Designing a minibinder against chemotaxis protein CheX

The target is chemotaxis protein CheX from Nitrosomonadales: MHKINETEIHVFIDAIGHYFNQISNEIAIVKAAYLASDAEPPPLYDYLGTINLSGDYQGSIYFSAPRILIRHLLIAMQEPNRTEQDFLDAVGEIANTLAGNARKHFGEFMNISVPTSTAAPFTELQNSTRIHPFVIMIKWRQYHASLVIDMERIH

The starting binder is: MKKKLAKKIAKAIKKVFKKNNLKYKRYQVIVVFQGGEVFQYEVKDDDNGYHVKPTDKKKYKGSQDKKISEELNEEIFKVYKGSKNLAVFISPLD

Modelled complex:
Amino acid sequence: MHKINETEIHVFIDAIGHYFNQISNEIAIVKAAYLASDAEPPPLYDYLGTINLSGDYQGSIYFSAPRILIRHLLIAMQEPNRTEQDFLDAVGEIANTLAGNARKHFGEFMNISVPTSTAAPFTELQNSTRIHPFVIMIKWRQYHASLVIDMERIH
Amino acid sequence: MKKKLAKKIAKAIKKVFKKNNLKYKRYQVIVVFQGGEVFQYEVKDDDNGYHVKPTDKKKYKGSQDKKISEELNEEIFKVYKGSKNLAVFISPLD
């Protein structure tokens, strides 16, 4: 097993740009990318959407965003409901969409789960593995989010 | 071939390294643009300063400085007039 290649991260960069542009007509900016460590953990915000991977891959893809970012995304989509469940559903849907777009590159043997969604506080990334996931830091308007890619090839 | 762009990126990398006076003598820098174009560099610090050279060999060890990665991203983003998103990975080679 080995971590996916750094050069394959463009798949997620492309997915992020496409997603935010499609729903808001505004391009999200990738501010940084790095491998997480105990010294520089992934930034996590109010909500976390999780997609688990199976098939020729294992691990998880996580999307985390503050409530205010999700609220403005929902406004841009003309979705006026703003309950806690609406925010949980939205963050899970975002994670699912970003992971689904990645399948175009990684192929049919990258299976993705249904999304799960949680509100802070989180223990999932601290309890999952010693693997150093990729982190992509995202800025959309004045709001910040993160995409965490804990993904390994089995074969 | 984007030789002119590759030179502009190298200049941006050198600027960031000069400003930050990093711990190791040699680094690899990998620049990944949206759409999949990749530029790879070796950065050497010697008695004459920082030297940034393109490379086709990948020696990335997965070690990373978040602050420097962000500064490289910002500086390289300025070079590309199309405002393409990118990721920048940095790893010591020493």

All structures and binding outcomes described here are computed predictions, not measurements.

1. The binder's V32, on its first strand, rests against T7 and H10 of a target helix. In which direction does V32H push binding? Steeply downward, the prediction says, so the starting design remains the parent sequence. The variant cannot be placed reliably on the target; perhaps the larger, more polar histidine does not fit.

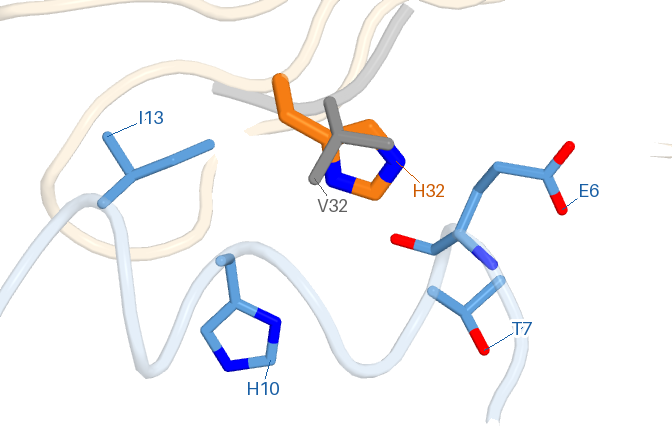
V32H beside target E6, T7, H10 and I13, with the old side chain gray, the new one orange and target residues blue. Dashes in these pictures mark polar contacts in a single prediction; the description keeps to bonds found in a majority of the models.

2. Binder G36 only grazes target H10, and binder K67 only grazes target E40. Does G36L with K67V damage binding? It does; predicted binding suffers badly, and both edits are dropped. L36 now lies against H10, V67 has no lasting partner, and contacts shift elsewhere. Leucine may strain a backbone suited to glycine, but neither edit can be singled out.

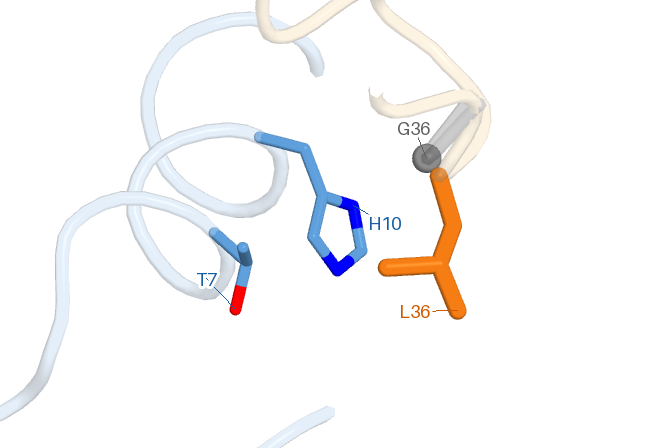
G36L with target T7 and H10.

3. Binder D65 sits near target E40, which is also negative. Binder K66, on the second helix, meets target Y34, E40 and M137, with a backbone hydrogen bond to E40. Do D65S and K66R affect binding? They seem to: predicted binding improves, and this variant becomes the parent sequence. S65 merely brushes E40, while R66 keeps Y34, M137 and the hydrogen bond. Relief of charge repulsion is a plausible cause, though arginine may also contribute.

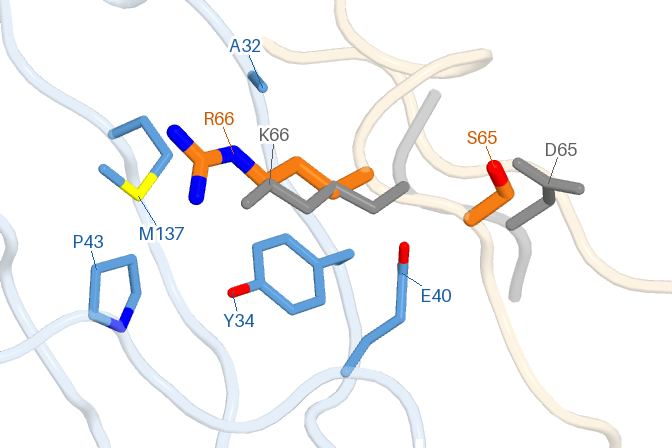
K66R and D65S with target Y34, E40 and M137.

4. Binder Q40, on the second strand, has no consistent target partner. How would you characterise the outcome of Q40R? Predicted binding is essentially unchanged, and the edit is not kept. R40 forms a salt bridge with target E6, but its value may be offset by the cost of shedding water and ordering a long side chain.

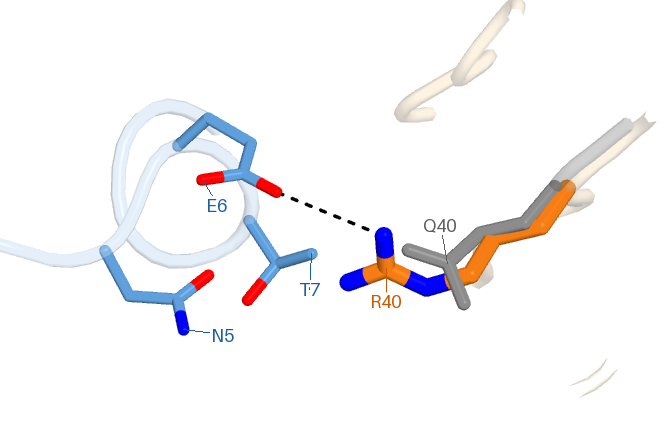
Q40R with target N5, E6 and T7.

5. The binder's loop residue Q64 leans on target Y34. Is Q64M bad news for binding? No, the predicted news is neutral, and the parent sequence stands. M64 leaves Y34 and only skims target E40, while binder Y60 gains contact with target E6. The lost packing is apparently minor or compensated.

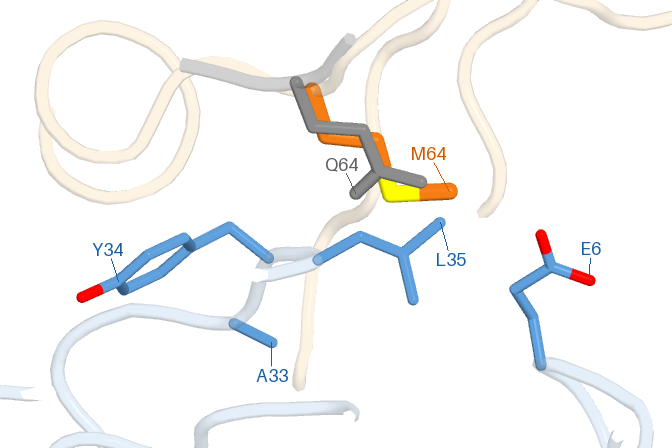
Q64M with target E6, Y34 and L35.

6. Binder S69 hydrogen-bonds to the backbone of target A33, and binder G36 lightly touches target H10. Would G36Q with S69W tighten or loosen the grip? Loosen it greatly, by prediction, so neither is kept. No dependable bound arrangement emerges. Tryptophan probably cannot reproduce serine's close approach to the backbone, although the loss of glycine could also be responsible.

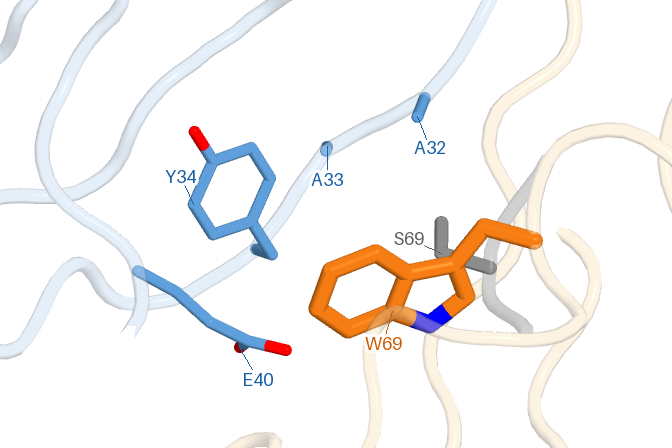
S69W with target A32, A33, Y34 and E40.

7. Binder F89, on the fourth strand, nestles among target E6, I9, A33, Y34 and F134. In which direction does F89Y push binding? Downward in the prediction, so phenylalanine stays. Tyrosine touches the same residues, so the contacts do not explain the loss. Its hydroxyl may be costly to bury in largely nonpolar surroundings.

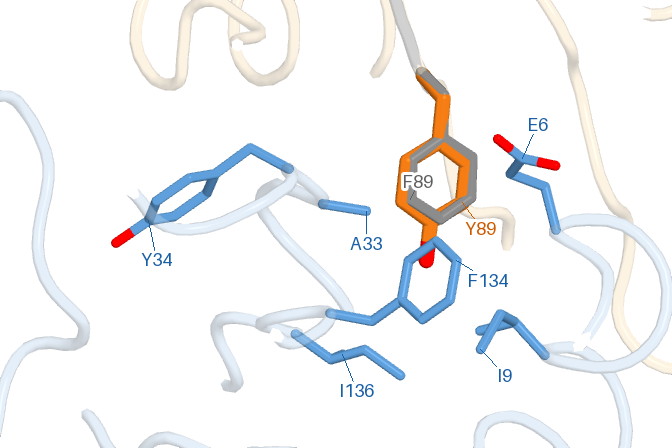
F89Y with target I9, A33, Y34 and F134.

8. Binder E70 has only glancing contact with target K31 and A32, as does binder L86 with target I13 and V30. Do E70W and L86Y damage binding? They don't; computed binding is stable, though neither is adopted. W70 lies against target K31, A32 and H144, while Y86 stays marginal. The added packing may be worth little, or the edits may offset each other.

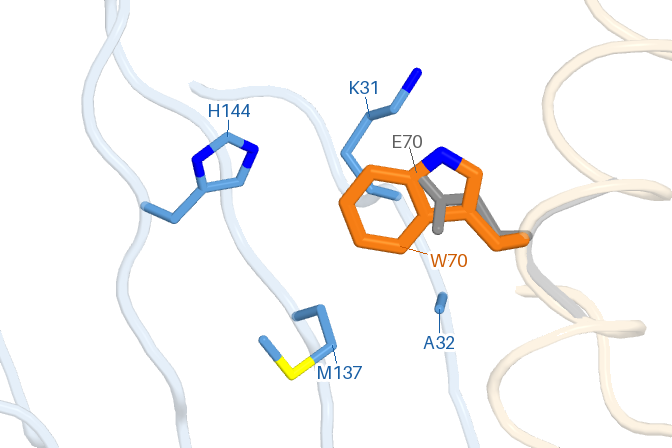
E70W with target K31, A32 and H144.

9. Binder A87, on the fourth strand, sits against target I13. Does A87L affect binding? It seems to: predicted binding weakens sharply, and alanine stays. Leucine reaches target I9, I13, V30, A33 and I136, but binder F89 loses target Y34. Although the chemistry matches, the extra bulk probably wedges apart surfaces that already fit closely.

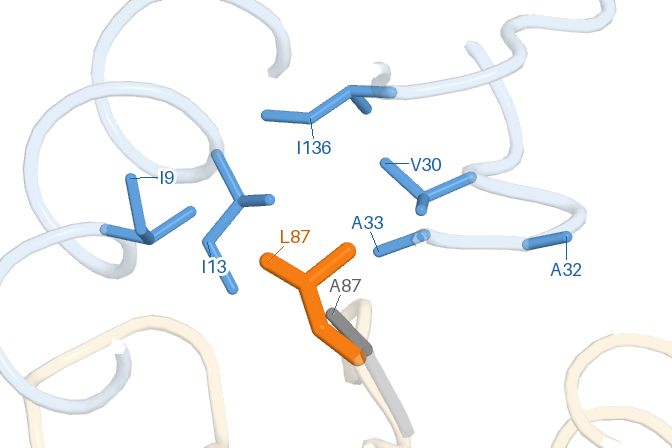
A87L with target I9, I13, V30 and I136.

10. Binder V32 lies against target T7 and H10. How would you characterise the outcome of V32Y? Predicted binding is severely impaired, and the edit is discarded. Y32 meets target E6 and H10, while binder V38, Q64 and F89 lose target T7, Y34 and E6, respectively. As with histidine, a ring seems too large here.

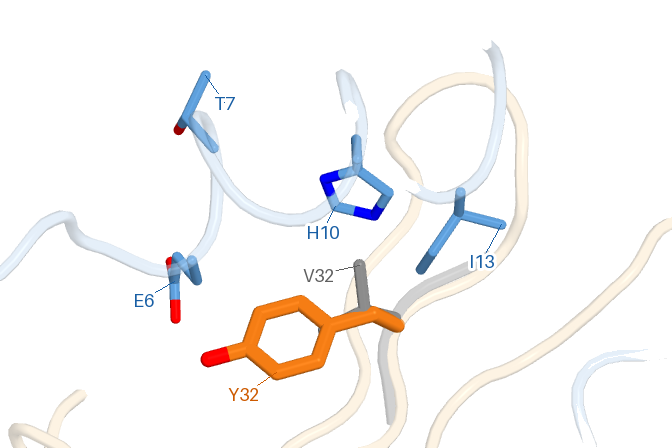
V32Y with target E6, T7 and H10.

11. Binder L86 scarcely reaches target I13 and V30. Is L86W bad news? Yes, modelled binding suffers, and leucine remains. W86 is just as peripheral, so the contacts offer no explanation. Since tyrosine is tolerated alongside E70W, the still larger tryptophan may sit poorly within the binder itself.

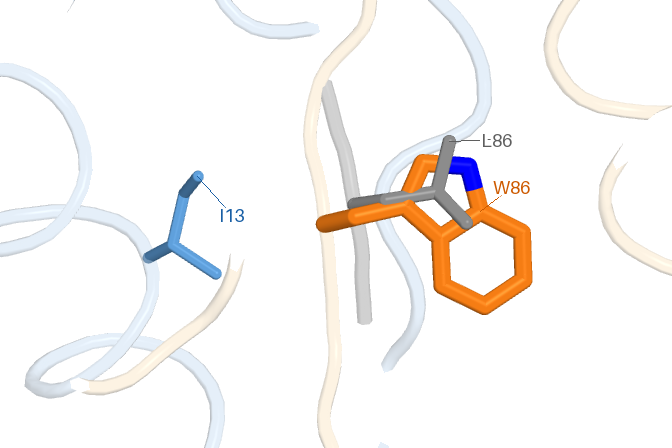
L86W with target I13.

12. Binder I30, on the first strand, presses against target E6. Would I30Q tighten or loosen the grip? It is predicted to loosen it, and the parent sequence stands. Q30 only brushes target E6 and T7, and target Y34 trades binder Q64 and F89 for S63. The branched, nonpolar isoleucine may seat this strand better.

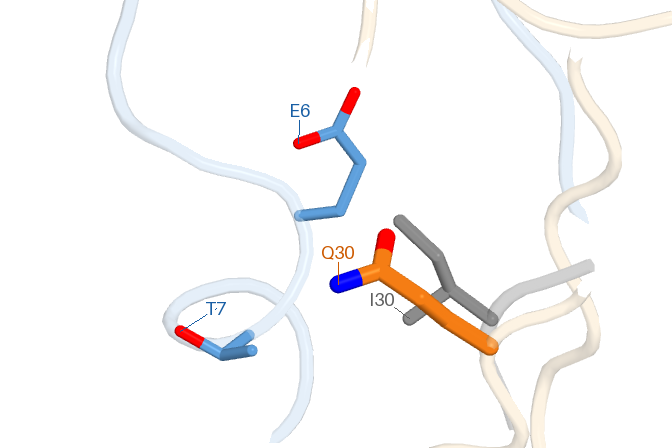
I30Q with target E6 and T7.

13. The binder's loop residue Y60 has no persistent target contact in the parent sequence. In which direction does Y60K push binding? Upward, by prediction, and this variant becomes the parent sequence. K60 has no stable partner either, though binder S69 now settles against target A32. Direct contacts do not explain the gain; lysine might reshape the loop or favor the approach to acidic target residues.

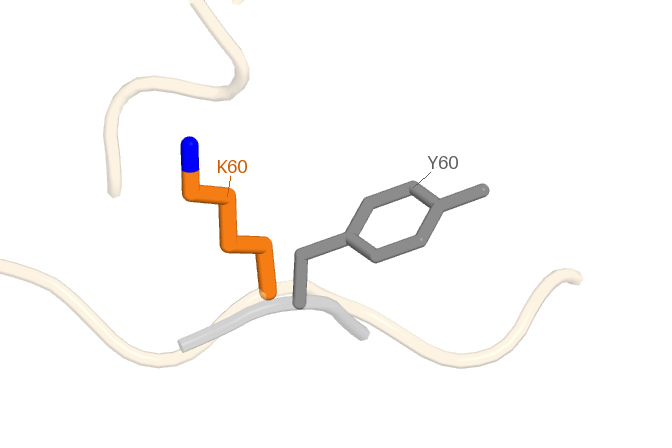
Y60K, with no target residue near enough to draw.

14. Binder K59, next door in the loop, also lacks a regular target partner. Does K59E damage binding? It doesn't; predicted binding holds steady, and the edit is not carried forward. E59 finds no partner, and binder R66 loses its packing against target E40. Charge at this position appears to matter little.

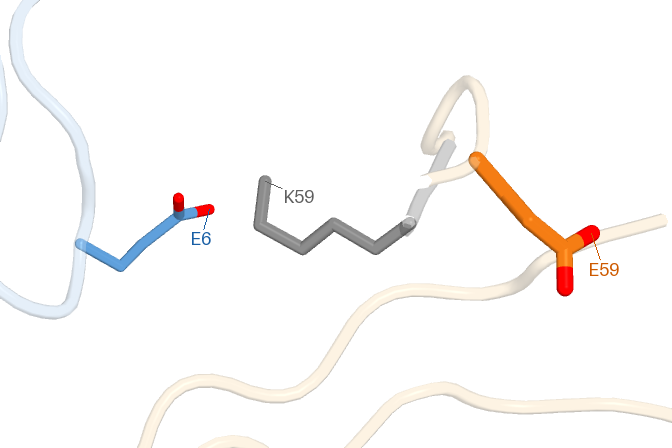
K59E with target E6.

15. Binder R66 lies against target Y34, E40 and M137, while binder K59 remains unengaged. Do K59Y and R66L affect binding? They seem to: computed binding weakens greatly, and both are dropped. Y59 stays unengaged. L66 keeps Y34 and the backbone hydrogen bond to E40 but no longer packs against E40 or M137, and binder Q64 loses target L35. Leucine's shorter reach is a likely cause, though K59Y may share the blame.

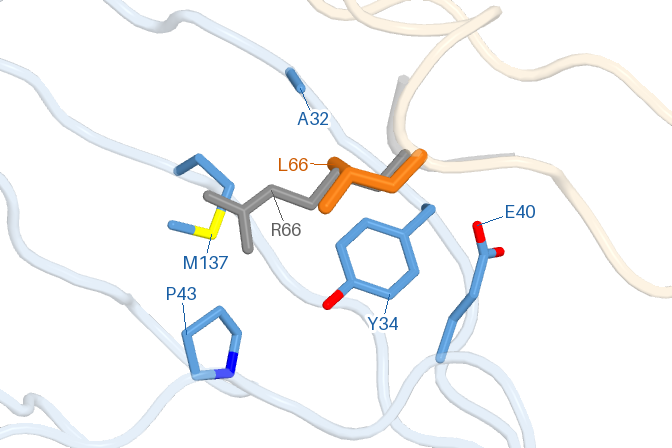
R66L with target Y34, E40 and M137.

16. Binder Q64 now contacts target Y34 and L35, and hydrogen-bonds to target E6 and the L35 backbone. How would you characterise the outcome of Q64Y? Predicted binding is impaired, so glutamine stays. Y64 gives up these contacts and merely grazes target E40. The lost hydrogen bonds may explain the contrast with Q64M, which replaces a glutamine that is not making them.

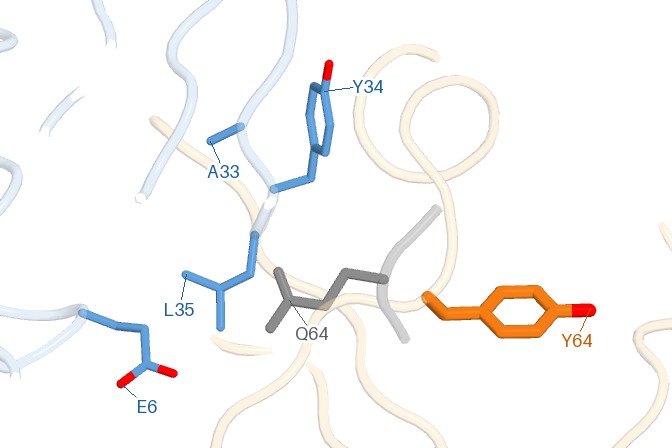
Q64Y with target E6, Y34 and L35.

17. Binder V32 touches target T7 and H10, while binder N73 hydrogen-bonds to the backbone of target V30 and rests on target K31. Is V32A with N73D bad news? Yes, predicted binding suffers heavily, and neither is kept. The new alanine only skims target E6 and I13, and D73 keeps K31 but loses the hydrogen bond. Either could matter: alanine may be too small, and aspartate lacks asparagine's hydrogen-bond donor.

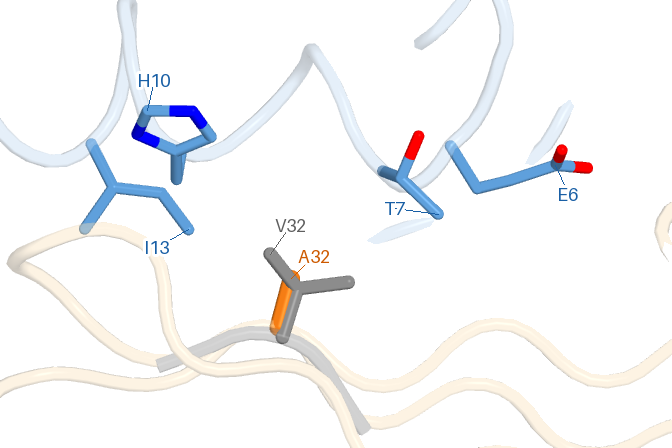
V32A with target E6, T7, H10 and I13.

18. Binder N73 engages target V30 and K31, and binder F89 occupies the target patch around I9 and F134. Would N73M with F89Y tighten or loosen the grip? Loosen it greatly, the prediction says, and both are discarded. M73 lies along target V30, K31 and A32 without the hydrogen bond, while Y89 keeps the same neighbors. F89Y alone costs less in an earlier parent sequence, suggesting that N73M adds to the harm.

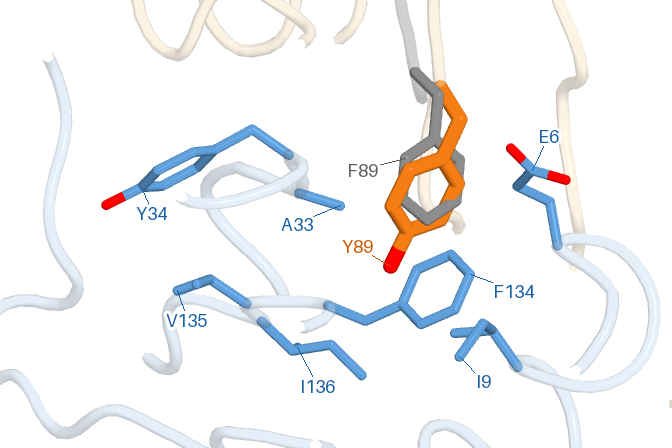
F89Y with target E6, I9, Y34 and F134.

The best design carries Y60K, D65S and K66R, and is predicted to bind far better than the start: MKKKLAKKIAKAIKKVFKKNNLKYKRYQVIVVFQGGEVFQYEVKDDDNGYHVKPTDKKKKKGSQSRKISEELNEEIFKVYKGSKNLAVFISPLD

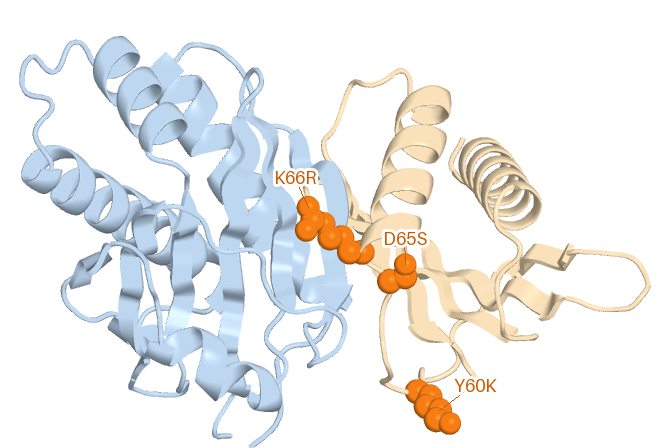
The final complex, with the target pale blue, the binder pale orange and side chains that differ from the start as orange spheres.

Against the target helix spanning E6 to D14 and its nonpolar neighbors, the predictions favor hydrophobic binder residues of closely matched size: branched I30 and V32, small A87, and F89 without a hydroxyl. Along the target stretch from A28 to L35, they favor polar side chains that can hydrogen-bond to backbone, as binder Q64, S69, N73 and N85 do. The evidence for S69 and N73 comes from paired edits, and N85 is untested.

Near target Y34, E40 and M137, the favored binder pair is a neutral S65 and a long, positive R66. Lysine is also preferred to tyrosine at binder position 60, despite having no steady contact. The predictions argue against extra bulk at binder positions 32 and 87, tryptophan at 86, added polarity at 30 and 89, and giving up hydrogen bonds to the target backbone. A new salt bridge or broader packing does not by itself ensure better predicted binding.